Fitting a minibinder to hypoxic response protein 1

Prolines and aromatic rings share this patch of hypoxic response protein 1 with arginines and aspartates. That poses a chemical problem: covering a ring shields greasy surface from water, which is usually favorable, but covering a charge takes away water that has to be replaced by a suitable partner. Here a helical, 64-residue minibinder has to negotiate both. None of these binders has been made or assayed, so all structures and binding effects are predictions.

The target sequence: MTRRIREVMSPGAVAVEPMTTVERAALLMREHDIGDVLVAYDCDLFGVLTDRDIVVRTLAAGLDPHTTTVGRVCSRPPVLTLTPEDTTDHAVELMRRHGLRRLPVVEHGGCPVGFISLGDLAAVEDPHSALAEISAARPNH

The starting binder: MSDELFELLNPEEQKFFKKHPDLWKKYQKLVKRHEQELKITEEEIEKIFIDFHKIKKLIRKESQ

Backbone model:
């Protein structure tokens, strides 16, 4: 059964401009209890910044989060995205192919409108069928 | 140049860059500069994102 991303996505996303500091982004992650923010200006999405990026690409790289911008350490452009009109099958294929667990959803003009995760996709697939596929694919134990 | 980078673009972006190979080359240079984040200044990062935004505006305009 094929569904559209708009039917299953998590609407809304916290976004910051590329010149926002890493410290400010971390505060937003805490305030909203989220692990990633979009890096966008106007309706143009440029990247995604995760809490892992803050640890690995900022702190471990010896950069100061008070002065380092999210544009410097966010995900490498281009950003893989979906539209609300894409199918769930396409979303699963992109996530599998690129080892991703979440993708931003953008309107056809580029404006970010949400996120979709593997969890969102799993919740709408038949749990009985997903479990059956997992059981059939598993080695005996 | 890089087929892997091109494949990451959405269909509208791919169509645009096929028509504008000069902008495709500029885009690839911006991505490569961004990859060197530890070796460039915050002023350079700002310039990179201004140019990214400029290219994205052209893509959006042509797609309408």
């Amino acid at each position: 059964m094929t569904r559209r991303i708009r039917e299953v996505m998590s609407p809304g996303a916290v976004a910051v401009e590329p010149m926002t500091t890493v410290e400010r982004a971390a505060l937003l992650m805490r305030e909203h209890d989220i692990g990633d923010v979009l890096v966008a200006y106007d309706c143009d999405l440029f990247g995604v910044l995760t809490d892992r990026d803050i640890v690995v690409r900022t702190l471990a790289a010896g950069l100061d989060p008070h002065t380092t911008t999210v544009g410097r350490v966010c995900s490498r452009p281009p950003v893989l995205t979906l539209t609300p009109e894409d199918t769930t099958d396409h979303a699963v294929e992109l996530m599998r192919r690129h080892g991703l667990r979440r993708l931003p959803v953008v309107e056809h003009g580029g404006c970010p409108v949400g996120f979709i995760s593997l969890g969102d996709l799993a919740a709408v697939e038949d749990p009985h069928s997903a479990l059956a596929e997992i059981s059939a694919a598993r080695p005996n134990h | 140049m890089s087929d892997e980078l091109f494949e990451l673009l959405n269909p509208e972006e791919q169509k645009f860059f096929k028509k504008h190979p000069d902008l495709w080359k500029k885009y690839q240079k911006l991505v490569k500069r961004h990859e060197q984040e530890l070796k460039i200044t915050e002023e350079e990062i700002e310039k990179i994102f201004i140019d990214f935004h400029k290219i994205k505006k052209l893509i959006r305009k042509e797609s309408q």

The binder's first helix rests on target P78, its third runs past target R72 and R76, and its fourth lies across target P18, Y41, D44 and F46. Each round mutates the working design, the best so far, and only improvements carry forward. Residues belong to the binder unless marked as the target's.

Would E46R+F49K count as an affinity-maturing change? No, predicted affinity erodes severely. On the fourth helix, E46 lies against target M19, while the F49 ring covers target P18, F46 and G71. The mutant cannot be placed reliably, so its contacts are unknown. Putting a lysine's charge on that largely nonpolar patch is a plausible cause, though the arginine may contribute.

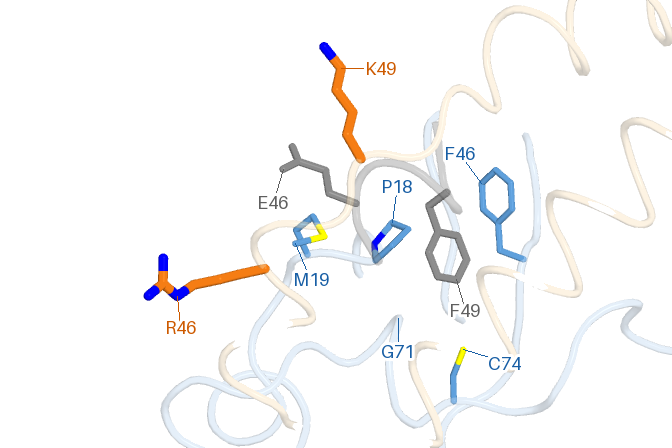
E46R+F49K overlaid on the earlier pose near target P18, M19 and F46, with old side chains gray, new ones orange and target residues blue. These views use one predicted model apiece and draw its polar contacts as dashes; the description keeps to bonds found in a majority of the models.

If you tried F49W+F52L, what would you anticipate for binding? A predicted decline. The two phenylalanines share target F46, with F52 also reaching target P77, and no dependable complex emerges after the swap. Both replacements are hydrophobic, which suggests that shape matters here as well as greasiness.

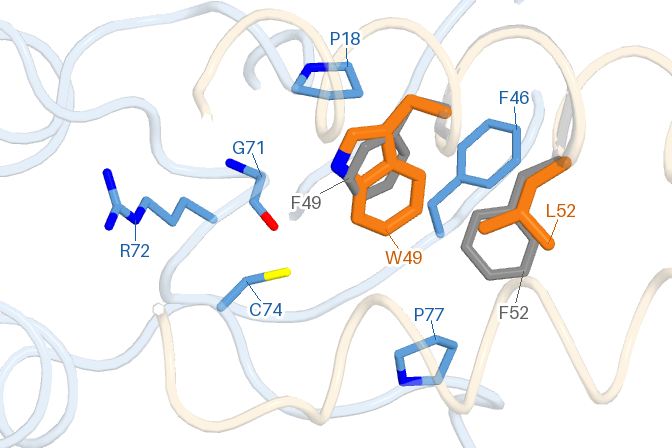
F49W+F52L beside target P18, F46, G71 and P77.

Which direction does binding move with V31R+E42R+H53R? Steeply downward, in the model. V31 only grazes target R76 and P77, but E42 forms a salt bridge with target R72, and H53 nestles against target Y41 and F46 while hydrogen bonding to target D44. The mutant has no clear docking position. Repulsion from the target's arginines is one likely factor.

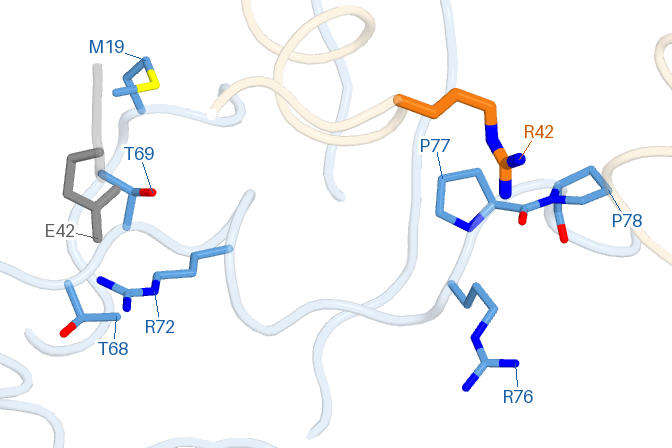
E42R overlaid on the earlier pose, near target T68, T69 and R72.

Does E12I+I45L+I50L mature affinity? Yes, computed affinity improves, and all three mutations join the working design. On the second helix, I12 still touches target H108, without glutamate's hydrogen bond. On the fourth, L45 keeps target G71 and R72 and adds target M19, while L50 reaches target Y41, where isoleucine had no consistent partner. Elsewhere, E37 gains a salt bridge to target R76, and L38 and E42 shed some contacts. Broader nonpolar packing may explain the net gain.

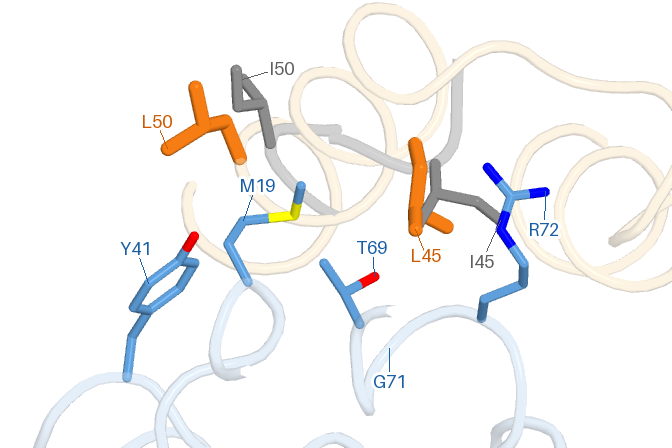
I45L+I50L with target M19, Y41, G71 and R72.

What would you expect from L9M+N10S+H53E? A large decline in predicted binding. In the first loop, L9 leans on target P78 and N10 has no lasting contact. The mutant yields no trustworthy structure, but H53E would put an acid beside target D44, where histidine supplied a hydrogen bond, so charge repulsion is a reasonable suspect.

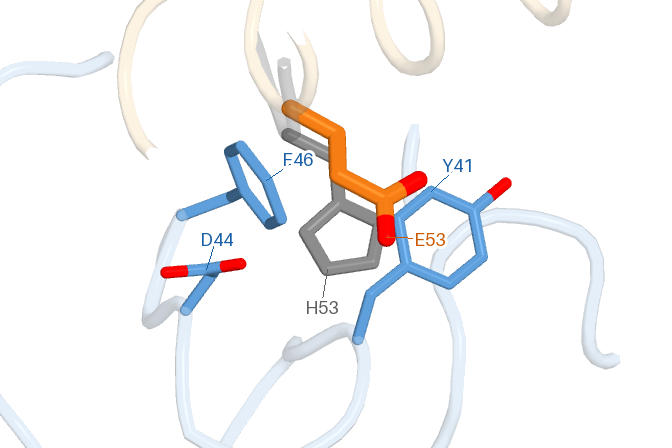
H53E among target Y41, D44 and F46.

Which way does H34Q+E42W move binding? Far downward, by prediction. H34, on the third helix, hydrogen bonds to the backbone of target G71 and sits against target R76 and P77. Glutamine lacks its ring, and tryptophan cannot reproduce the E42 salt bridge to target R72. Either loss could matter, and the mutant's placement is too uncertain to say more.

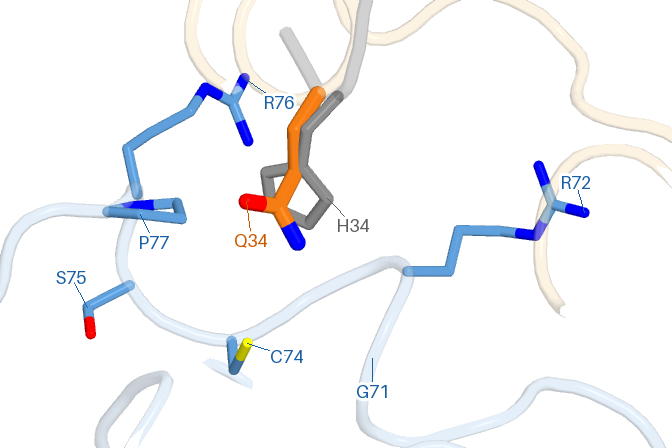
H34Q overlaid on the earlier pose, beside target G71, R76 and P77.

Is L5I+I40L an affinity-maturing change? Yes, modelled affinity rises, and both mutations are kept. I5 rests on target P78 as leucine did, and loop residue 40 retains its backbone hydrogen bond to target R72. These unchanged contacts do not explain the gain.

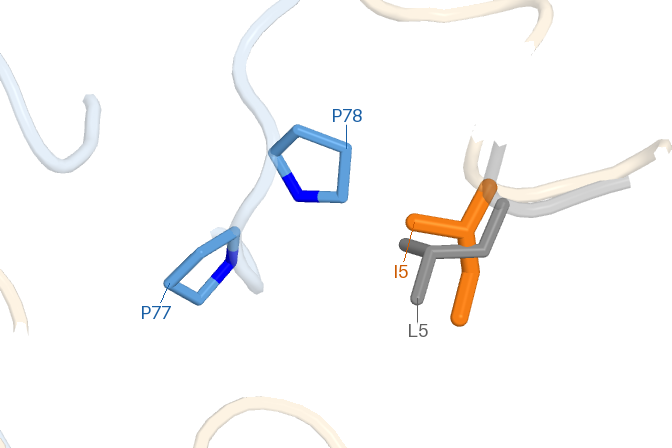
L5I next to target P77 and P78.

What outcome would you anticipate for H34F+E46F? A steep decline in computed binding. The new rings keep the old packing partners, target R76 and P77 for position 34 and target M19 for position 46. Phenylalanine cannot make histidine's hydrogen bond to target G71, however, and L38, L45 and L50 lose touch with target L63, G71 and Y41 respectively. That bond may help seat the binder, although added bulk at 46 could also disturb the fit.

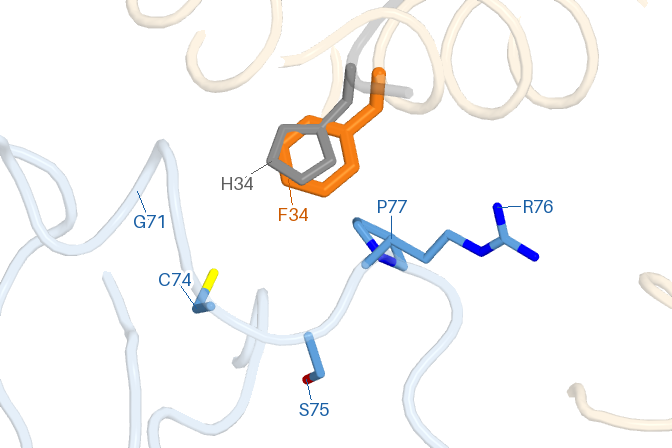
H34F with target G71, R76 and P77.

Where does binding go with I5V+L9E? Sharply downward, the model predicts. Both original side chains lie on target P78. The shorter V5 loses its hold, while E9 instead meets target L80 and L94 and pairs with target R97. The new salt bridge apparently cannot repay the cost of uncovering the proline.

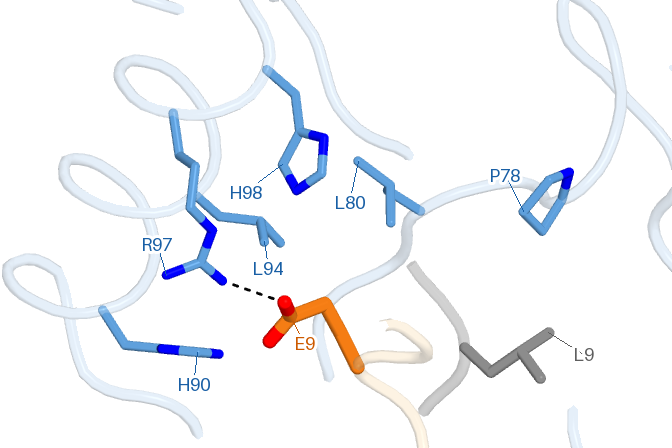
L9E near target P78, L80, L94 and R97.

Would L8F+L50E mature affinity? No, it erodes predicted affinity. F8 extends the first helix's contact from target P78 to target L80 and H98, but E50 gives up leucine's packing against target Y41. Losing that nonpolar contact may outweigh anything the larger ring offers.

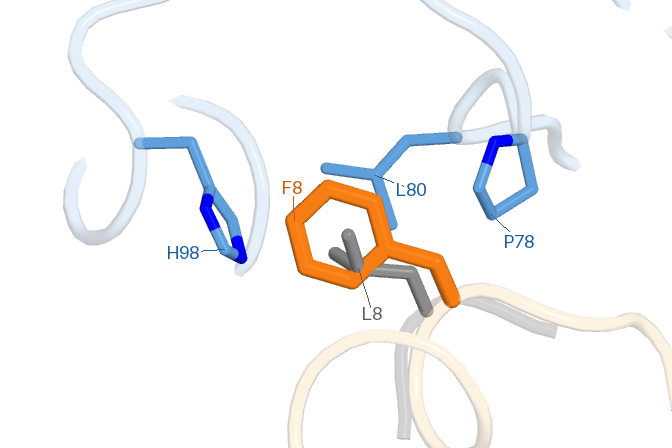
L8F against target P78, L80 and H98.

If you tried I5A+F49S, what should happen to binding? A large predicted decline. A5 only brushes target P78. S49 stays beside target P18 and F46 and even hydrogen bonds to target Y41, but it loses target G71, and H53 slips off target F46. Both mutations strip away hydrophobic bulk, which a new hydrogen bond seems unable to replace.

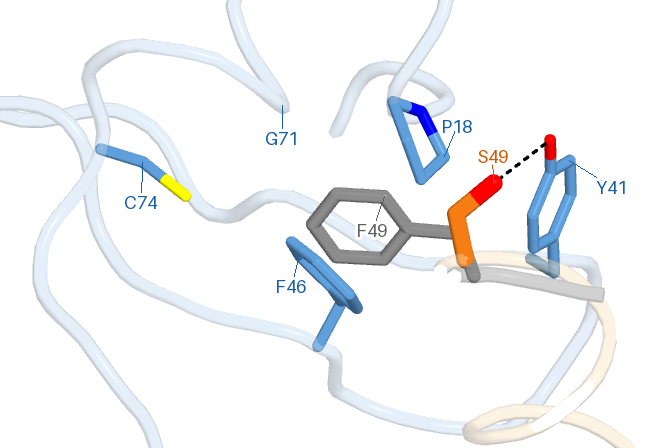
F49S among target P18, Y41, F46 and G71.

Which direction does binding take with E37S? Upward in the prediction, so S37 enters the working design. Glutamate, near the end of the third helix, formed salt bridges with target R57 and R76. Serine gives these up, keeps its own backbone's bond to target R72, and adds a hydrogen bond to that arginine's backbone. Meanwhile E35 pairs with target R76, and L38 shifts from target L63 to target R72. A short, well-placed hydroxyl may be worth more here than flexible charge pairs.

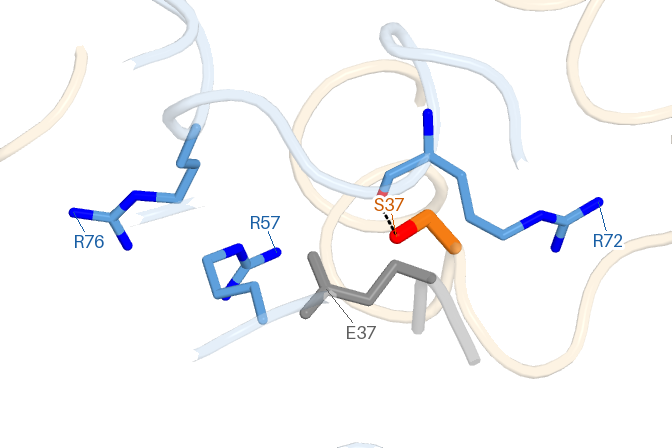
E37S with target R57, R72 and R76.

Does T41G+L45Q+F52Y qualify as affinity maturation? No, computed affinity erodes badly. Loop residue T41 only skims target R72, and glycine loses even that. Q45 stays against target R72 and hydrogen bonds to target T69, but gives up leucine's contact with target G71. Y52 covers target F46 and P77 as phenylalanine does. Elsewhere, E42 loses its salt bridge to target R72 and K56 its bond to the backbone of target L45, while the L38 backbone gains a bond to target R72. A floppier loop and a polar residue at 45 may together unsettle the start of the fourth helix.

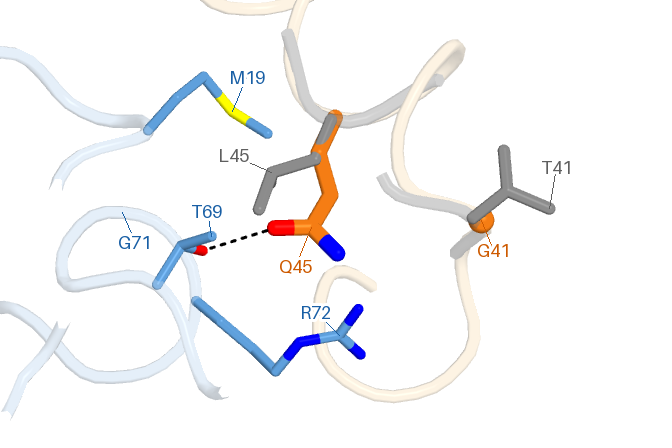
T41G+L45Q near target M19, T69, G71 and R72.

What would you anticipate from K56M? Essentially no change in predicted binding, and the mutation is set aside. On the fourth helix, lysine touches target D44 and F46 and hydrogen bonds to the backbone of target L45. Methionine keeps only target D44, suggesting that lysine's other contacts bring little net benefit.

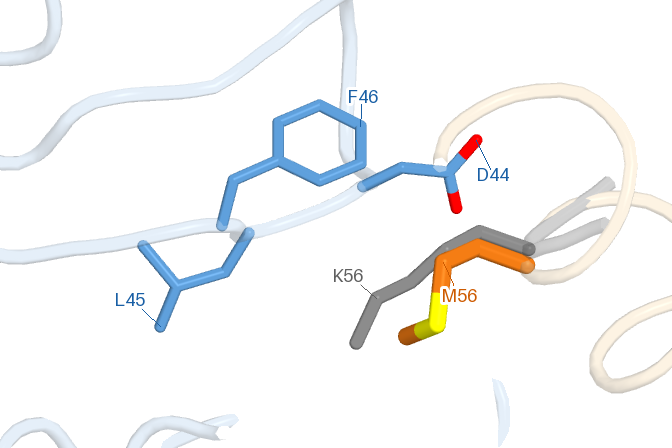
K56M beside target D44, L45 and F46.

Which way does binding move with F52L+K56M? Upward, as modelled, and both mutations join the working design. L52 covers the same target residues as phenylalanine, F46 and P77. M56 again touches only target D44, and R60 leaves target G109. Since K56M alone is neutral, the gain probably comes from leucine or from the pairing, although the contacts do not show why. It also points to tryptophan as the likelier culprit in F49W+F52L.

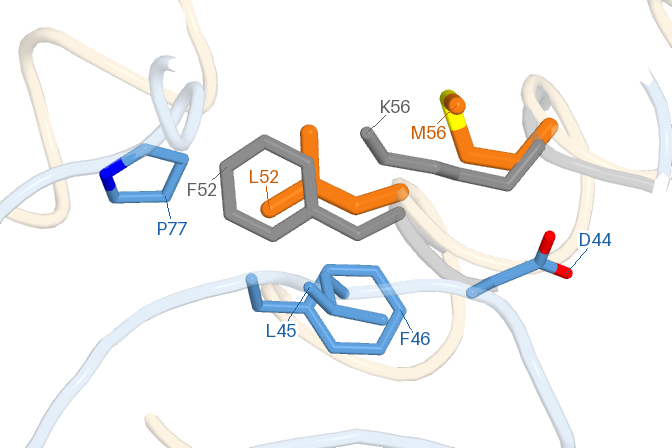
F52L+K56M with target D44, L45, F46 and P77.

Would T41W+F49N+H53S be an affinity-maturing change? No, predicted affinity falls steeply. F49 and H53, a helical turn apart, jointly cover target Y41 and F46, and H53 also bonds to target D44. The mutant swaps both rings for small polar groups and puts a bulky one in the loop near target R72. It settles into no convincing complex, but uncovering the target's aromatic patch is a plausible explanation.

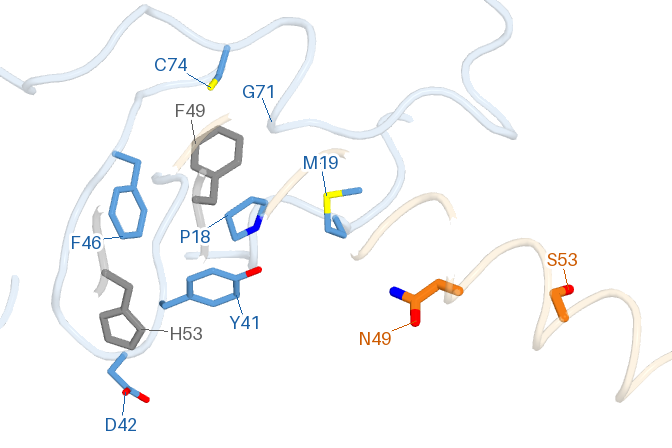
F49N+H53S overlaid on the earlier pose, near target P18, Y41, F46 and G71.

If you made S37G+E42R, what would you expect for binding? A large decline in the model. G37 keeps its backbone bond to target R72 but loses serine's extra hydrogen bond and packing there. R42 still touches target M19, yet replaces the salt bridge to target R72 with a like charge. Elsewhere, H34 picks up target R76 and L8 drops target L80. Both mutations take something from target R72, which probably accounts for the decline.

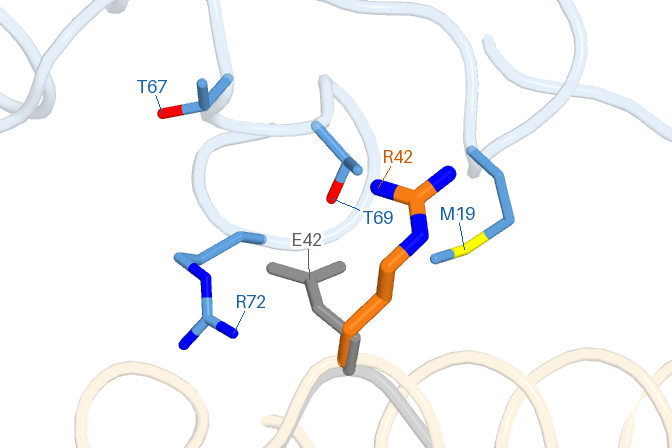
E42R among target M19, T67, T69 and R72.

Where does L38Y+F49D send binding? Far downward, by prediction. L38 rests on target R72 at the end of the third helix, and F49 spans target P18, Y41, F46 and G71. The mutant's position cannot be pinned down. Aspartate is short and costly to pull out of water, so it probably suits that patch poorly, though tyrosine's bulk may add to the trouble.

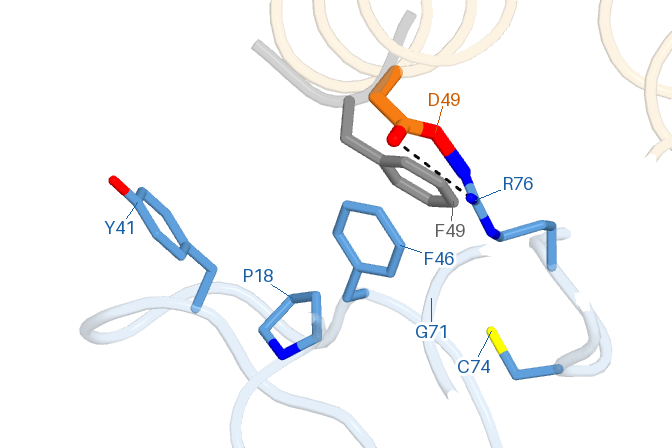
F49D near target P18, Y41, F46 and G71.

The best design overall carries L5I+E12I+E37S+I40L+I45L+I50L+F52L+K56M. It is predicted to bind far better than the starting binder, with a confidently modelled interface.

Its sequence: MSDEIFELLNPIEQKFFKKHPDLWKKYQKLVKRHEQSLKLTEEELEKIFLDLHKIMKLIRKESQ

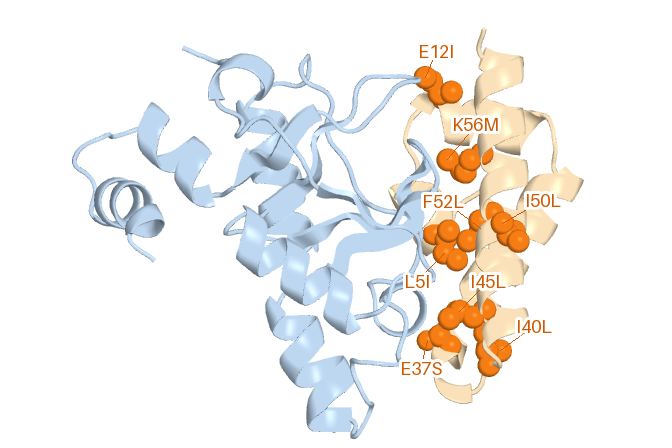
The whole final complex, with the target pale blue, the binder pale orange and the side chains that differ from the start as orange spheres.

What does this target want from a binder? The predictions favor well-fitted nonpolar cover for its rings. That means phenylalanine at 49 over target P18, Y41 and F46, with leucines at 45, 50 and 52 around it, and full-sized aliphatic side chains at 5, 8 and 9 on target P78. Every variant that replaces F49 fares worse, though each carries other mutations too.

The predictions also favor a few precise polar partners: histidine at 34 for the backbone of target G71, histidine at 53 for target D44, and glutamate at 42 for target R72, which serine at 37 and the backbone of residue 40 also engage. They argue against charged, small or oversized residues at 49, arginine at 42, acids at 9, 50 or 53, and shorter side chains at 5. In these models, a new salt bridge or hydrogen bond is a poor trade for lost cover over the target's prolines and aromatic rings.